# Mutations in a nanobody designed against a Halomonas DUF995 protein

The target is a DUF995 domain-containing protein from Halomonas.

Target sequence: MRVQVSSITGICLAAALSTLSASTFADTDTNDERLSGEEIRELVWGNQVQGEMAGGEAYSEVYLPDGEIVGDGYSGEATIVDDTMCFDYGGEEIDCYGVRRNSEGDIEWIKDDEVAGFGTISDAP

Starting nanobody, numbered sequentially: QLQLVESGGGLVQAGGSMRLSCAASRNITNFIMGWHRQAPGKQRELVAKINSGSTNYADSVKGRFTISRDNTKNTVYLQMNSLKVEDTAVYYCAAWLGRQLKGYWGQGTQVTVSS

This is the structural model for those sequences.
Amino acid sequence: MRVQVSSITGICLAAALSTLSASTFADTDTNDERLSGEEIRELVWGNQVQGEMAGGEAYSEVYLPDGEIVGDGYSGEATIVDDTMCFDYGGEEIDCYGVRRNSEGDIEWIKDDEVAGFGTISDAP
Amino acid sequence: QLQLVESGGGLVQAGGSMRLSCAASRNITNFIMGWHRQAPGKQRELVAKINSGSTNYADSVKGRFTISRDNTKNTVYLQMNSLKVEDTAVYYCAAWLGRQLKGYWGQGTQVTVSS
């Protein structure tokens, strides 16, 4: 009558330090996200932008190919000056903004290096 | 440049009506005009806005308040009907040219709705 007892040899494989750095993967934030004047015209002219200015006022504007701004019961003229988009609604002031796209593809209006408003771009109706 | 002066505020019983006026110092045809209000301890909120083509209202006032404008008089109105105690606030007239960052604001008029 023989009873064999098998020794269980525990091998701790020093398994893989999974340094699986899923690079999650810090986005590089760059200052070159601002559009050139040519890029602004290509993006915005012929399209609609709907959004909100920093003061909380909502807007919806269509930018016609000739530069006319069509708002909700008002009009204006849009022009490109250097790498900015300028807005003339017939008052004494003309506001000019740089344009940047955020990570969600929305437009940010930039004045004095600060975000002055944002908008979602879509095809003109 | 543009000056706005509100009038017509005061004391009114709940269920009553009141009409606010906002006189502008120049032609307002190309402006978006609006009424905002600020109740004690609360943030200022939009009540109604009007351009030449459309009106918009806060949900809390729909069916009770009517904004209108008379461009020949450079004046905007807020007709307030079926007033509630919750409508008690300082009411401000406001204007924007398109989406300019700076709006023009009146000094406000007090509306007090008593139960």

All structures and binding effects described here are predicted by computation, not measured.

## Asparagine 51 to serine, arginine 99 to leucine

In the binder's CDR2, Asn51 hydrogen-bonds to target Asp72 and rests against Gly73. In CDR3, Arg99 lies among target Met53, Tyr59, Phe87, Tyr89 and Trp109, forming a salt bridge with Glu61 and a hydrogen bond with Tyr63. Changing them to serine and leucine gives a predicted gain, and both mutations are carried forward.

Ser51 has no steady contact. Leu99 occupies the same largely aromatic pocket, its backbone hydrogen-bonding to target Tyr89 and Tyr97. These bonds may outweigh the lost Glu61 salt bridge and polar contacts lost by binder Asn30 and Lys49, though neither mutation is tested alone.

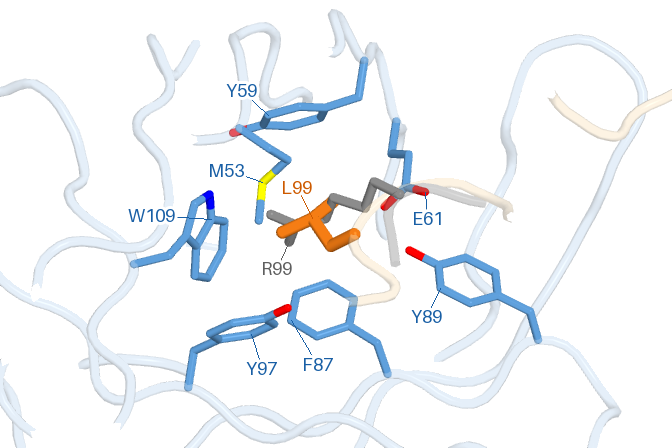
Arginine 99 to leucine near target Met53, Glu61 and Trp109, with the old side chain gray, the new orange and target residues blue. Dashes in these pictures mark polar contacts in a single prediction; the text goes by what most predictions agree on, which may be fewer bonds.

## Leucine 97 to asparagine, glycine 98 to alanine, glutamine 100 to serine

Binder Leu97 packs against target Tyr74 and Tyr89, Gly98 grazes both rings, and Gln100 touches Tyr89. The triple mutant ranks lower than the best design so far. It cannot be placed reliably, so weaker nonpolar packing at position 97 is only one possible cause.

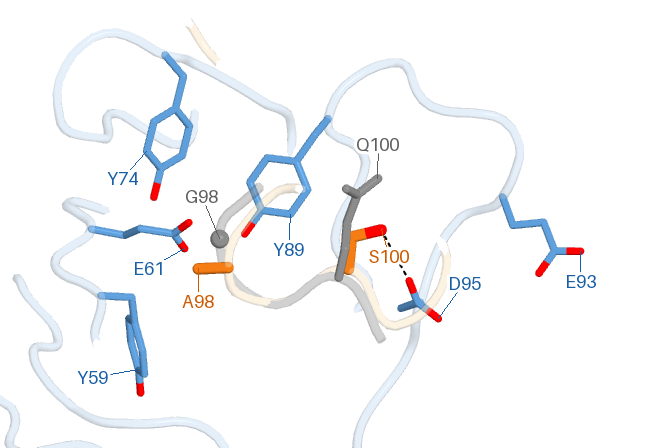
Glycine 98 to alanine and glutamine 100 to serine, near target Tyr74, Tyr89 and Asp95.

## Glutamine 100 to arginine, leucine 101 to tyrosine

Binder Gln100 rests on target Tyr89, while Leu101 touches target Lys111 and hydrogen-bonds through its backbone to Asp95. With arginine and tyrosine here, predicted affinity decreases sharply. No dependable pose emerges; either larger side chain might crowd the loop.

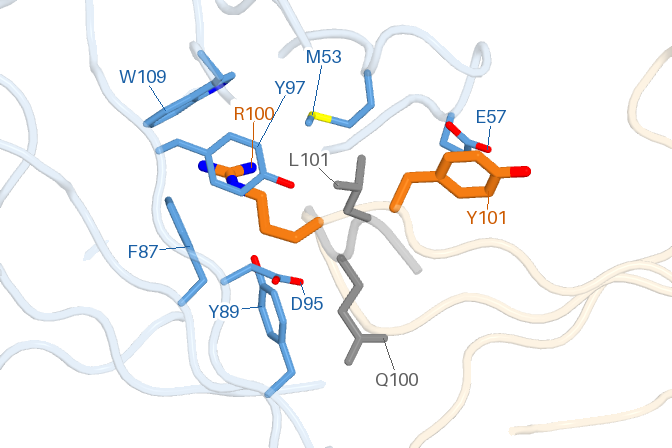
Glutamine 100 to arginine and leucine 101 to tyrosine, near target Tyr89, Asp95 and Tyr97.

## Leucine 97 to phenylalanine

Phenylalanine replaces the binder leucine lying against target Tyr74 and Tyr89. The modelled interface deteriorates. Phe97 touches the same rings, but binder Asn30 loses its packing with Tyr74, and Ser52 its hydrogen bond to target Asp72. The added bulk may shift the neighboring loops.

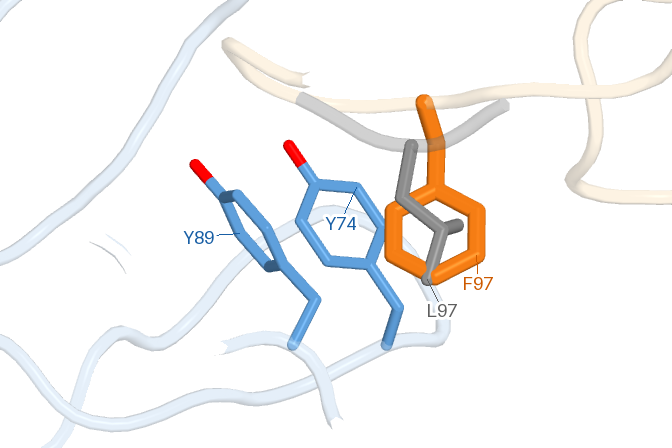
Leucine 97 to phenylalanine, beside target Tyr74 and Tyr89.

## Serine 52 to histidine, tryptophan 96 to asparagine, leucine 99 to glutamate

In the binder, Ser52 hydrogen-bonds to target Asp72, Trp96 leans on target Glu57, and Leu99 fills the pocket. Mutating all three brings a large predicted loss. The pose is uncertain, but glutamate plausibly suits neither the pocket's nonpolar walls nor its acidic Glu61.

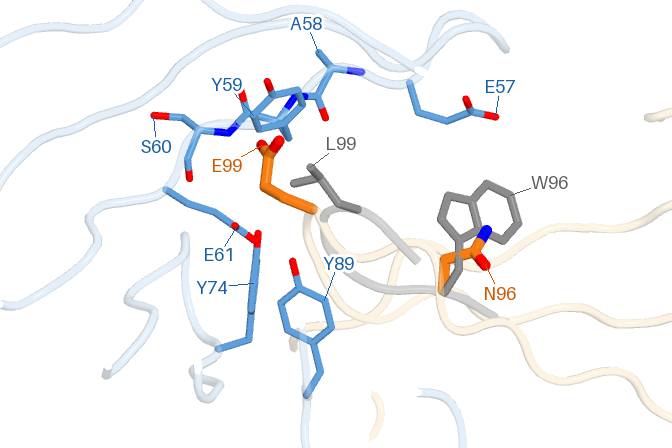
Tryptophan 96 to asparagine and leucine 99 to glutamate, overlaid on the earlier pose near target Glu57, Tyr59 and Glu61.

## Glycine 98 to arginine

Binder Gly98 only brushes target Met53, Glu61, Tyr74 and Tyr89. Arginine here is predicted to diminish binding greatly, and no reliable complex results. Despite the nearby acid, the loop probably needs glycine's small size or backbone freedom.

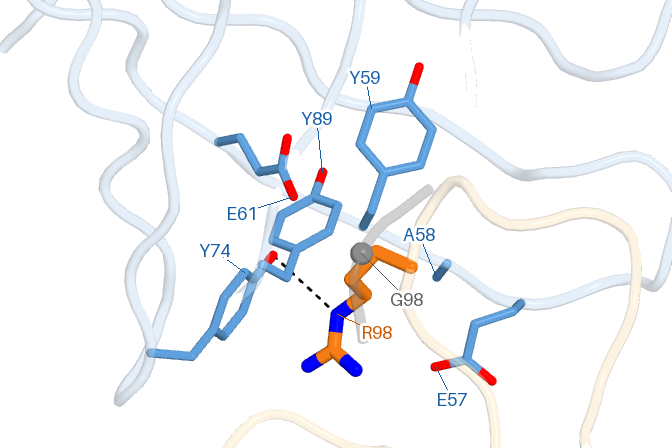
Glycine 98 to arginine, near target Glu61, Tyr74 and Tyr89.

## Leucine 99 to asparagine, leucine 101 to tyrosine

Binder Leu99 contacts target Met53, Tyr59, Phe87, Tyr97 and Trp109, while Leu101 meets target Asp95 and Lys111. The double mutant ranks far lower and has no settled pose. Burying a short polar amide in the pocket is probably costly, although the tyrosine may contribute.

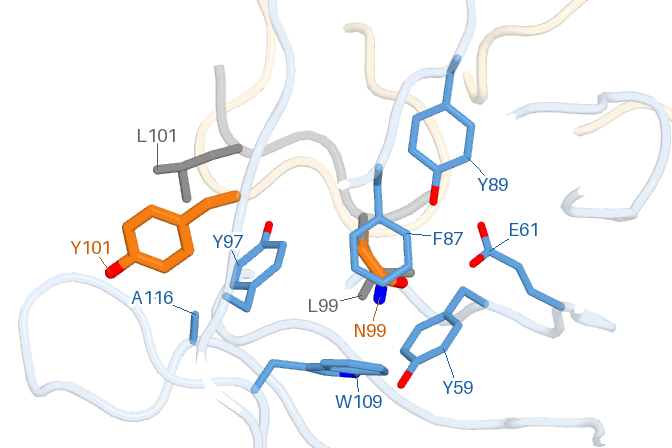
Leucine 99 to asparagine and leucine 101 to tyrosine, near target Phe87, Tyr97 and Trp109.

## Leucine 99 to methionine

Methionine, also nonpolar, replaces binder Leu99 in the aromatic pocket. Predicted affinity decreases. Met99 keeps leucine's packing partners and backbone hydrogen bonds and adds packing against target Tyr89, so the contacts do not explain the loss.

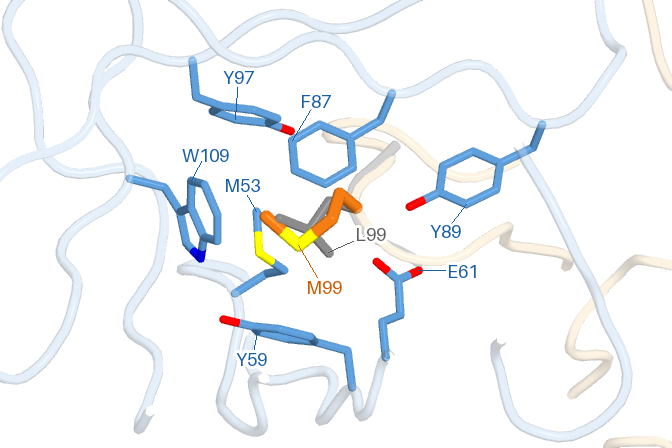
Leucine 99 to methionine, among target Met53, Phe87, Tyr89 and Trp109.

## Glutamine 100 to leucine

Leucine replaces the binder glutamine that rests on target Tyr89. The predicted loss is large, and the binder's placement is unresolved. With target Glu93 and Asp95 nearby, this position may need a side chain able to hydrogen-bond.

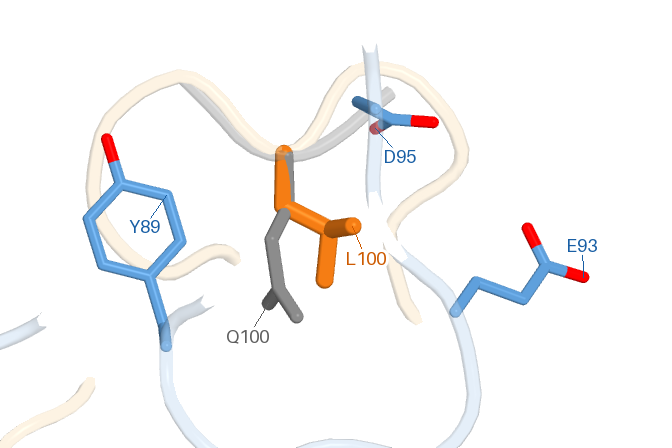
Glutamine 100 to leucine, near target Tyr89, Glu93 and Asp95.

## Glycine 98 to glutamate, leucine 99 to phenylalanine, glutamine 100 to leucine

Binder Gly98 skims target Glu61, Leu99 sits in the pocket, and Gln100 touches target Tyr89. Replacing this stretch is predicted to diminish binding severely, leaving no trustworthy pose. Leucine at 100 is unfavorable alone, and charge at 98 or bulk at 99 may add to it.

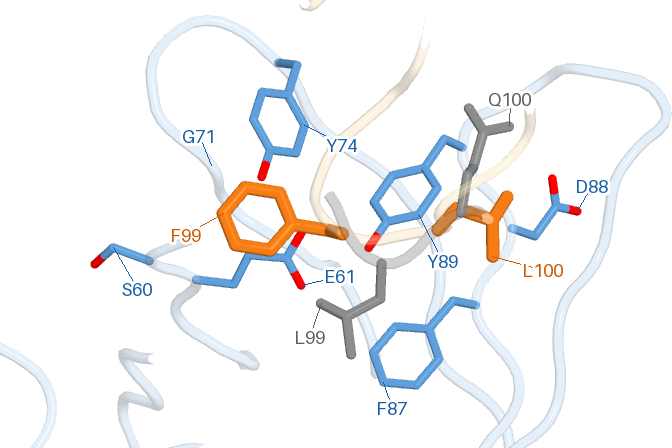
Leucine 99 to phenylalanine and glutamine 100 to leucine, overlaid on the earlier pose near target Glu61, Phe87 and Tyr89.

## Leucine 97 to tyrosine, glycine 98 to glutamate, leucine 99 to tryptophan

Binder Leu97 and Gly98 run past target Tyr74 and Tyr89, leading Leu99 into the pocket. This mutant ranks much lower. Its contacts cannot be assigned, but enlarging three consecutive residues likely exceeds the available space.

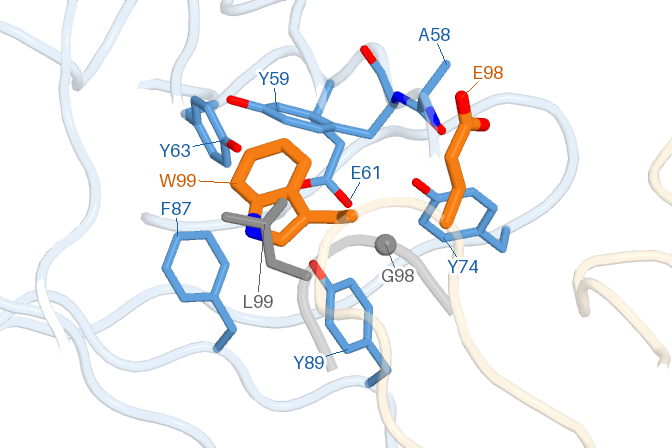
Glycine 98 to glutamate and leucine 99 to tryptophan, overlaid on the earlier pose near target Tyr59, Glu61 and Tyr74.

## Asparagine 30 to tyrosine

In CDR1, binder Asn30 hydrogen-bonds to the backbone of target Gly73 and packs against Gly73 and Tyr74. Tyrosine leaves predicted affinity essentially unchanged and is not kept. Tyr30 lies against target Asp72 and Gly73, and binder Ile32 reaches target Glu57, so new packing may offset the lost hydrogen bond.

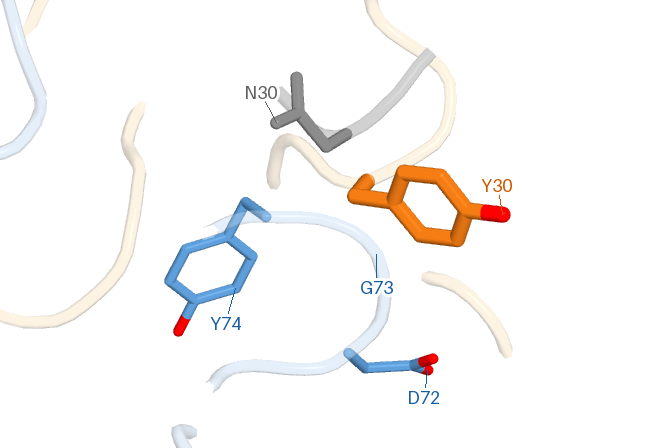
Asparagine 30 to tyrosine, beside target Asp72, Gly73 and Tyr74.

## Asparagine 30 to valine, leucine 97 to phenylalanine

Binder Asn30 and Leu97 both touch target Tyr74. Substituting valine and phenylalanine gives a predicted loss and an uncertain pose. Phenylalanine alone also ranks lower, so valine's role is unclear.

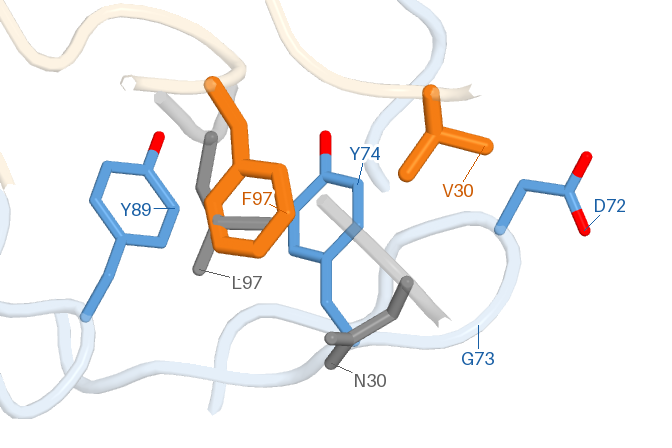
Asparagine 30 to valine and leucine 97 to phenylalanine, near target Gly73, Tyr74 and Tyr89.

## Serine 52 to methionine, glycine 98 to methionine

Binder Ser52 hydrogen-bonds to target Asp72, and Gly98 lightly touches the pocket's edge. With methionine at both, predicted affinity decreases. The model offers no firm contacts, but either site may lack room for a long side chain.

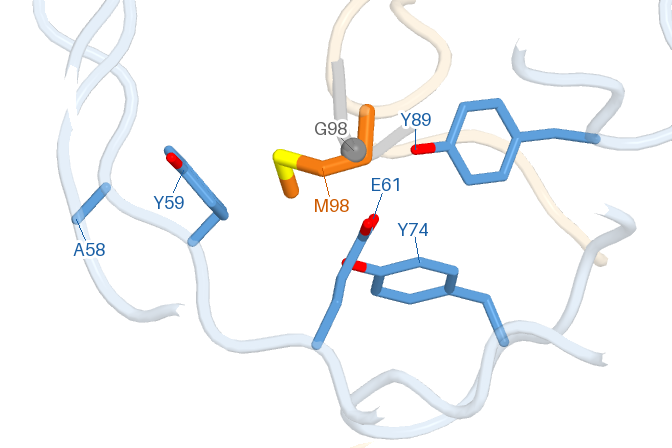
Glycine 98 to methionine, near target Tyr59, Glu61 and Tyr74.

## Leucine 99 to tryptophan

Tryptophan alone replaces binder Leu99, which is enclosed by target Met53 and aromatic rings. The mutant ranks far lower and cannot be positioned with confidence. The rigid indole is probably too broad for the pocket.

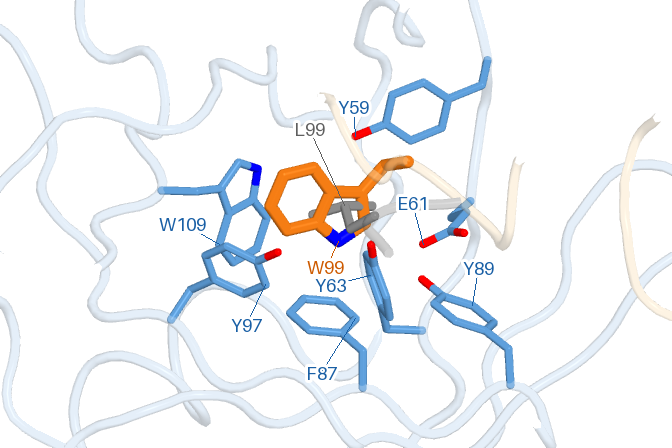
Leucine 99 to tryptophan, among target Tyr59, Phe87 and Trp109.

## Leucine 97 to serine, leucine 99 to isoleucine, glutamine 100 to proline

Binder Leu97 and Gln100 both contact target Tyr89, which also hydrogen-bonds to the Leu99 backbone. Predicted affinity falls steeply when all three change. No clear pose is found; lost packing, branching near the backbone and proline's rigidity could each disturb the loop.

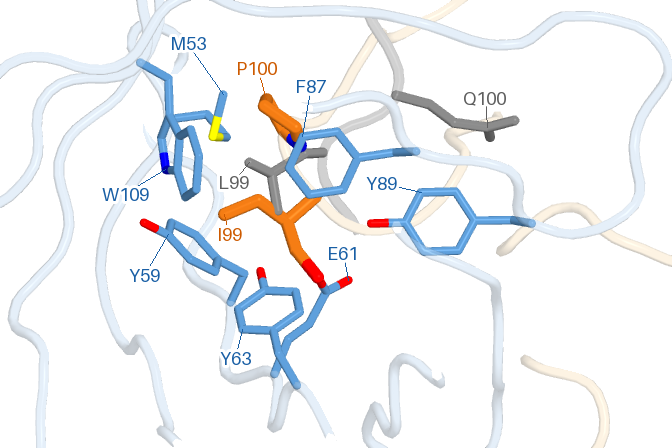
Leucine 99 to isoleucine and glutamine 100 to proline, near target Tyr59, Phe87 and Tyr89.

## Serine 52 to glycine

This mutation removes the side chain of binder Ser52, a hydrogen-bond partner of target Asp72. It is predicted to boost binding greatly and is carried forward.

Gly52 only grazes target Asp72 and Gly73. However, binder Asn30 regains hydrogen bonds to the backbones of target Ser75 and Tyr89, and binder Ile32 packs against Tyr74, while some CDR3 packing is lost. A smaller, more flexible residue in CDR2 may let CDR1 settle more favorably.

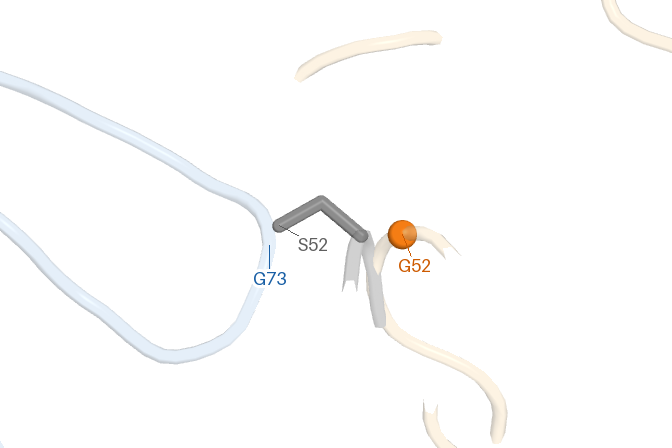
Serine 52 to glycine beside target Gly73, with the old binder overlaid on the new pose.

## Serine 54 to tyrosine, leucine 99 to tryptophan

In the best design so far, Ser54 hydrogen-bonds to target Asp72, and Leu99 contacts target Met53, Tyr59, Glu61, Phe87 and Trp109. The two aromatic replacements produce a large predicted loss, without a reliable pose. Tryptophan's bulk could suffice, given its earlier effect alone, so tyrosine's contribution is unknown.

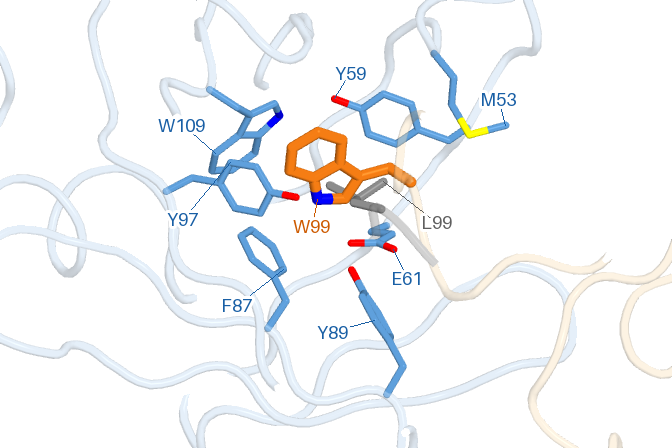
Leucine 99 to tryptophan, among target Met53, Glu61 and Trp109.

## Leucine 99 to lysine, glutamine 100 to serine, glycine 103 to tyrosine

Binder Leu99 sits in the pocket beside target Glu61. Gln100 touches target Tyr89 and Asp95 and hydrogen-bonds to the Glu93 backbone, while binder Gly103 has no steady contact. With all three mutations the modelled interface improves, and they are kept.

Lys99 retains leucine's packing and backbone hydrogen bonds, adding a salt bridge to target Glu61 and a hydrogen bond to Tyr89. Its slender hydrocarbon stem and charged tip appear to suit this mixed pocket. Ser100 hydrogen-bonds to target Asp95, and Tyr103 scarcely reaches target Glu57. Binder Lys102 and Tyr104 now engage target Glu92, whereas Leu101 loses contacts with target Asp95, Tyr97 and Ala116. The gain cannot be assigned to any one mutation.

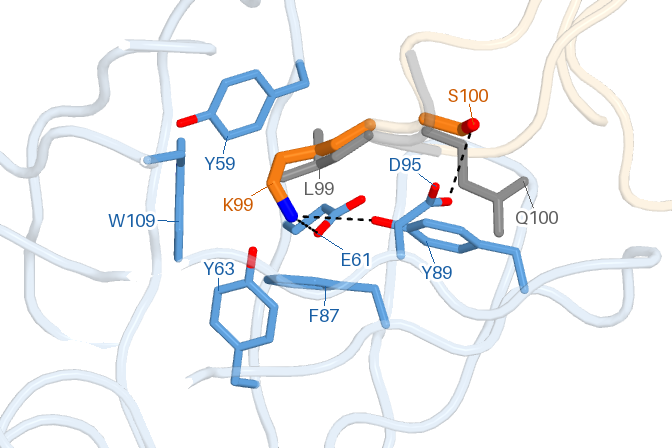
Leucine 99 to lysine and glutamine 100 to serine, near target Glu61, Tyr89 and Asp95.

## The resulting design and the target's preferences

The best design overall ranks far higher than the start. It carries asparagine 51 to serine, serine 52 to glycine, arginine 99 to lysine, glutamine 100 to serine and glycine 103 to tyrosine.

Final sequence: QLQLVESGGGLVQAGGSMRLSCAASRNITNFIMGWHRQAPGKQRELVAKISGGSTNYADSVKGRFTISRDNTKNTVYLQMNSLKVEDTAVYYCAAWLGKSLKYYWGQGTQVTVSS

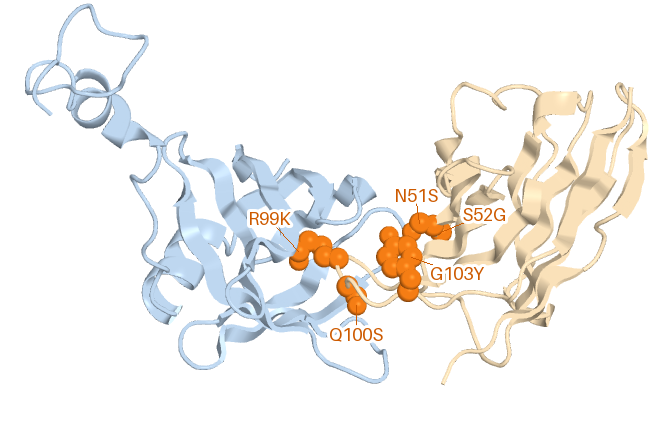
The final complex, with the target pale blue, the binder pale orange and side chains that differ from the start as orange spheres.

The predictions favor an interface centered on binder position 99, with its side chain in the target's aromatic pocket and its backbone bonded to target Tyr89 and Tyr97. Leucine fits, as does lysine, which also pairs with Glu61. Methionine ranks below leucine, and tryptophan far below. Around this anchor, the models prefer leucine over phenylalanine at 97, glycine at 98, and a neutral polar residue such as glutamine or serine at 100.

Outside CDR3, they favor glycine at binder position 52, with Ser51 and Ser54 bonding to target Asp72, and Asn30 and Ile32 against target Tyr74. Binder Lys49 and Lys102 complement target Glu57 and Glu92. The predictions argue against added bulk at 97 or 98, a broad ring at 99 and leucine at 100. Large residues at 52 and acidic or short polar residues at 99 also look unfavorable, though they appear only alongside other mutations.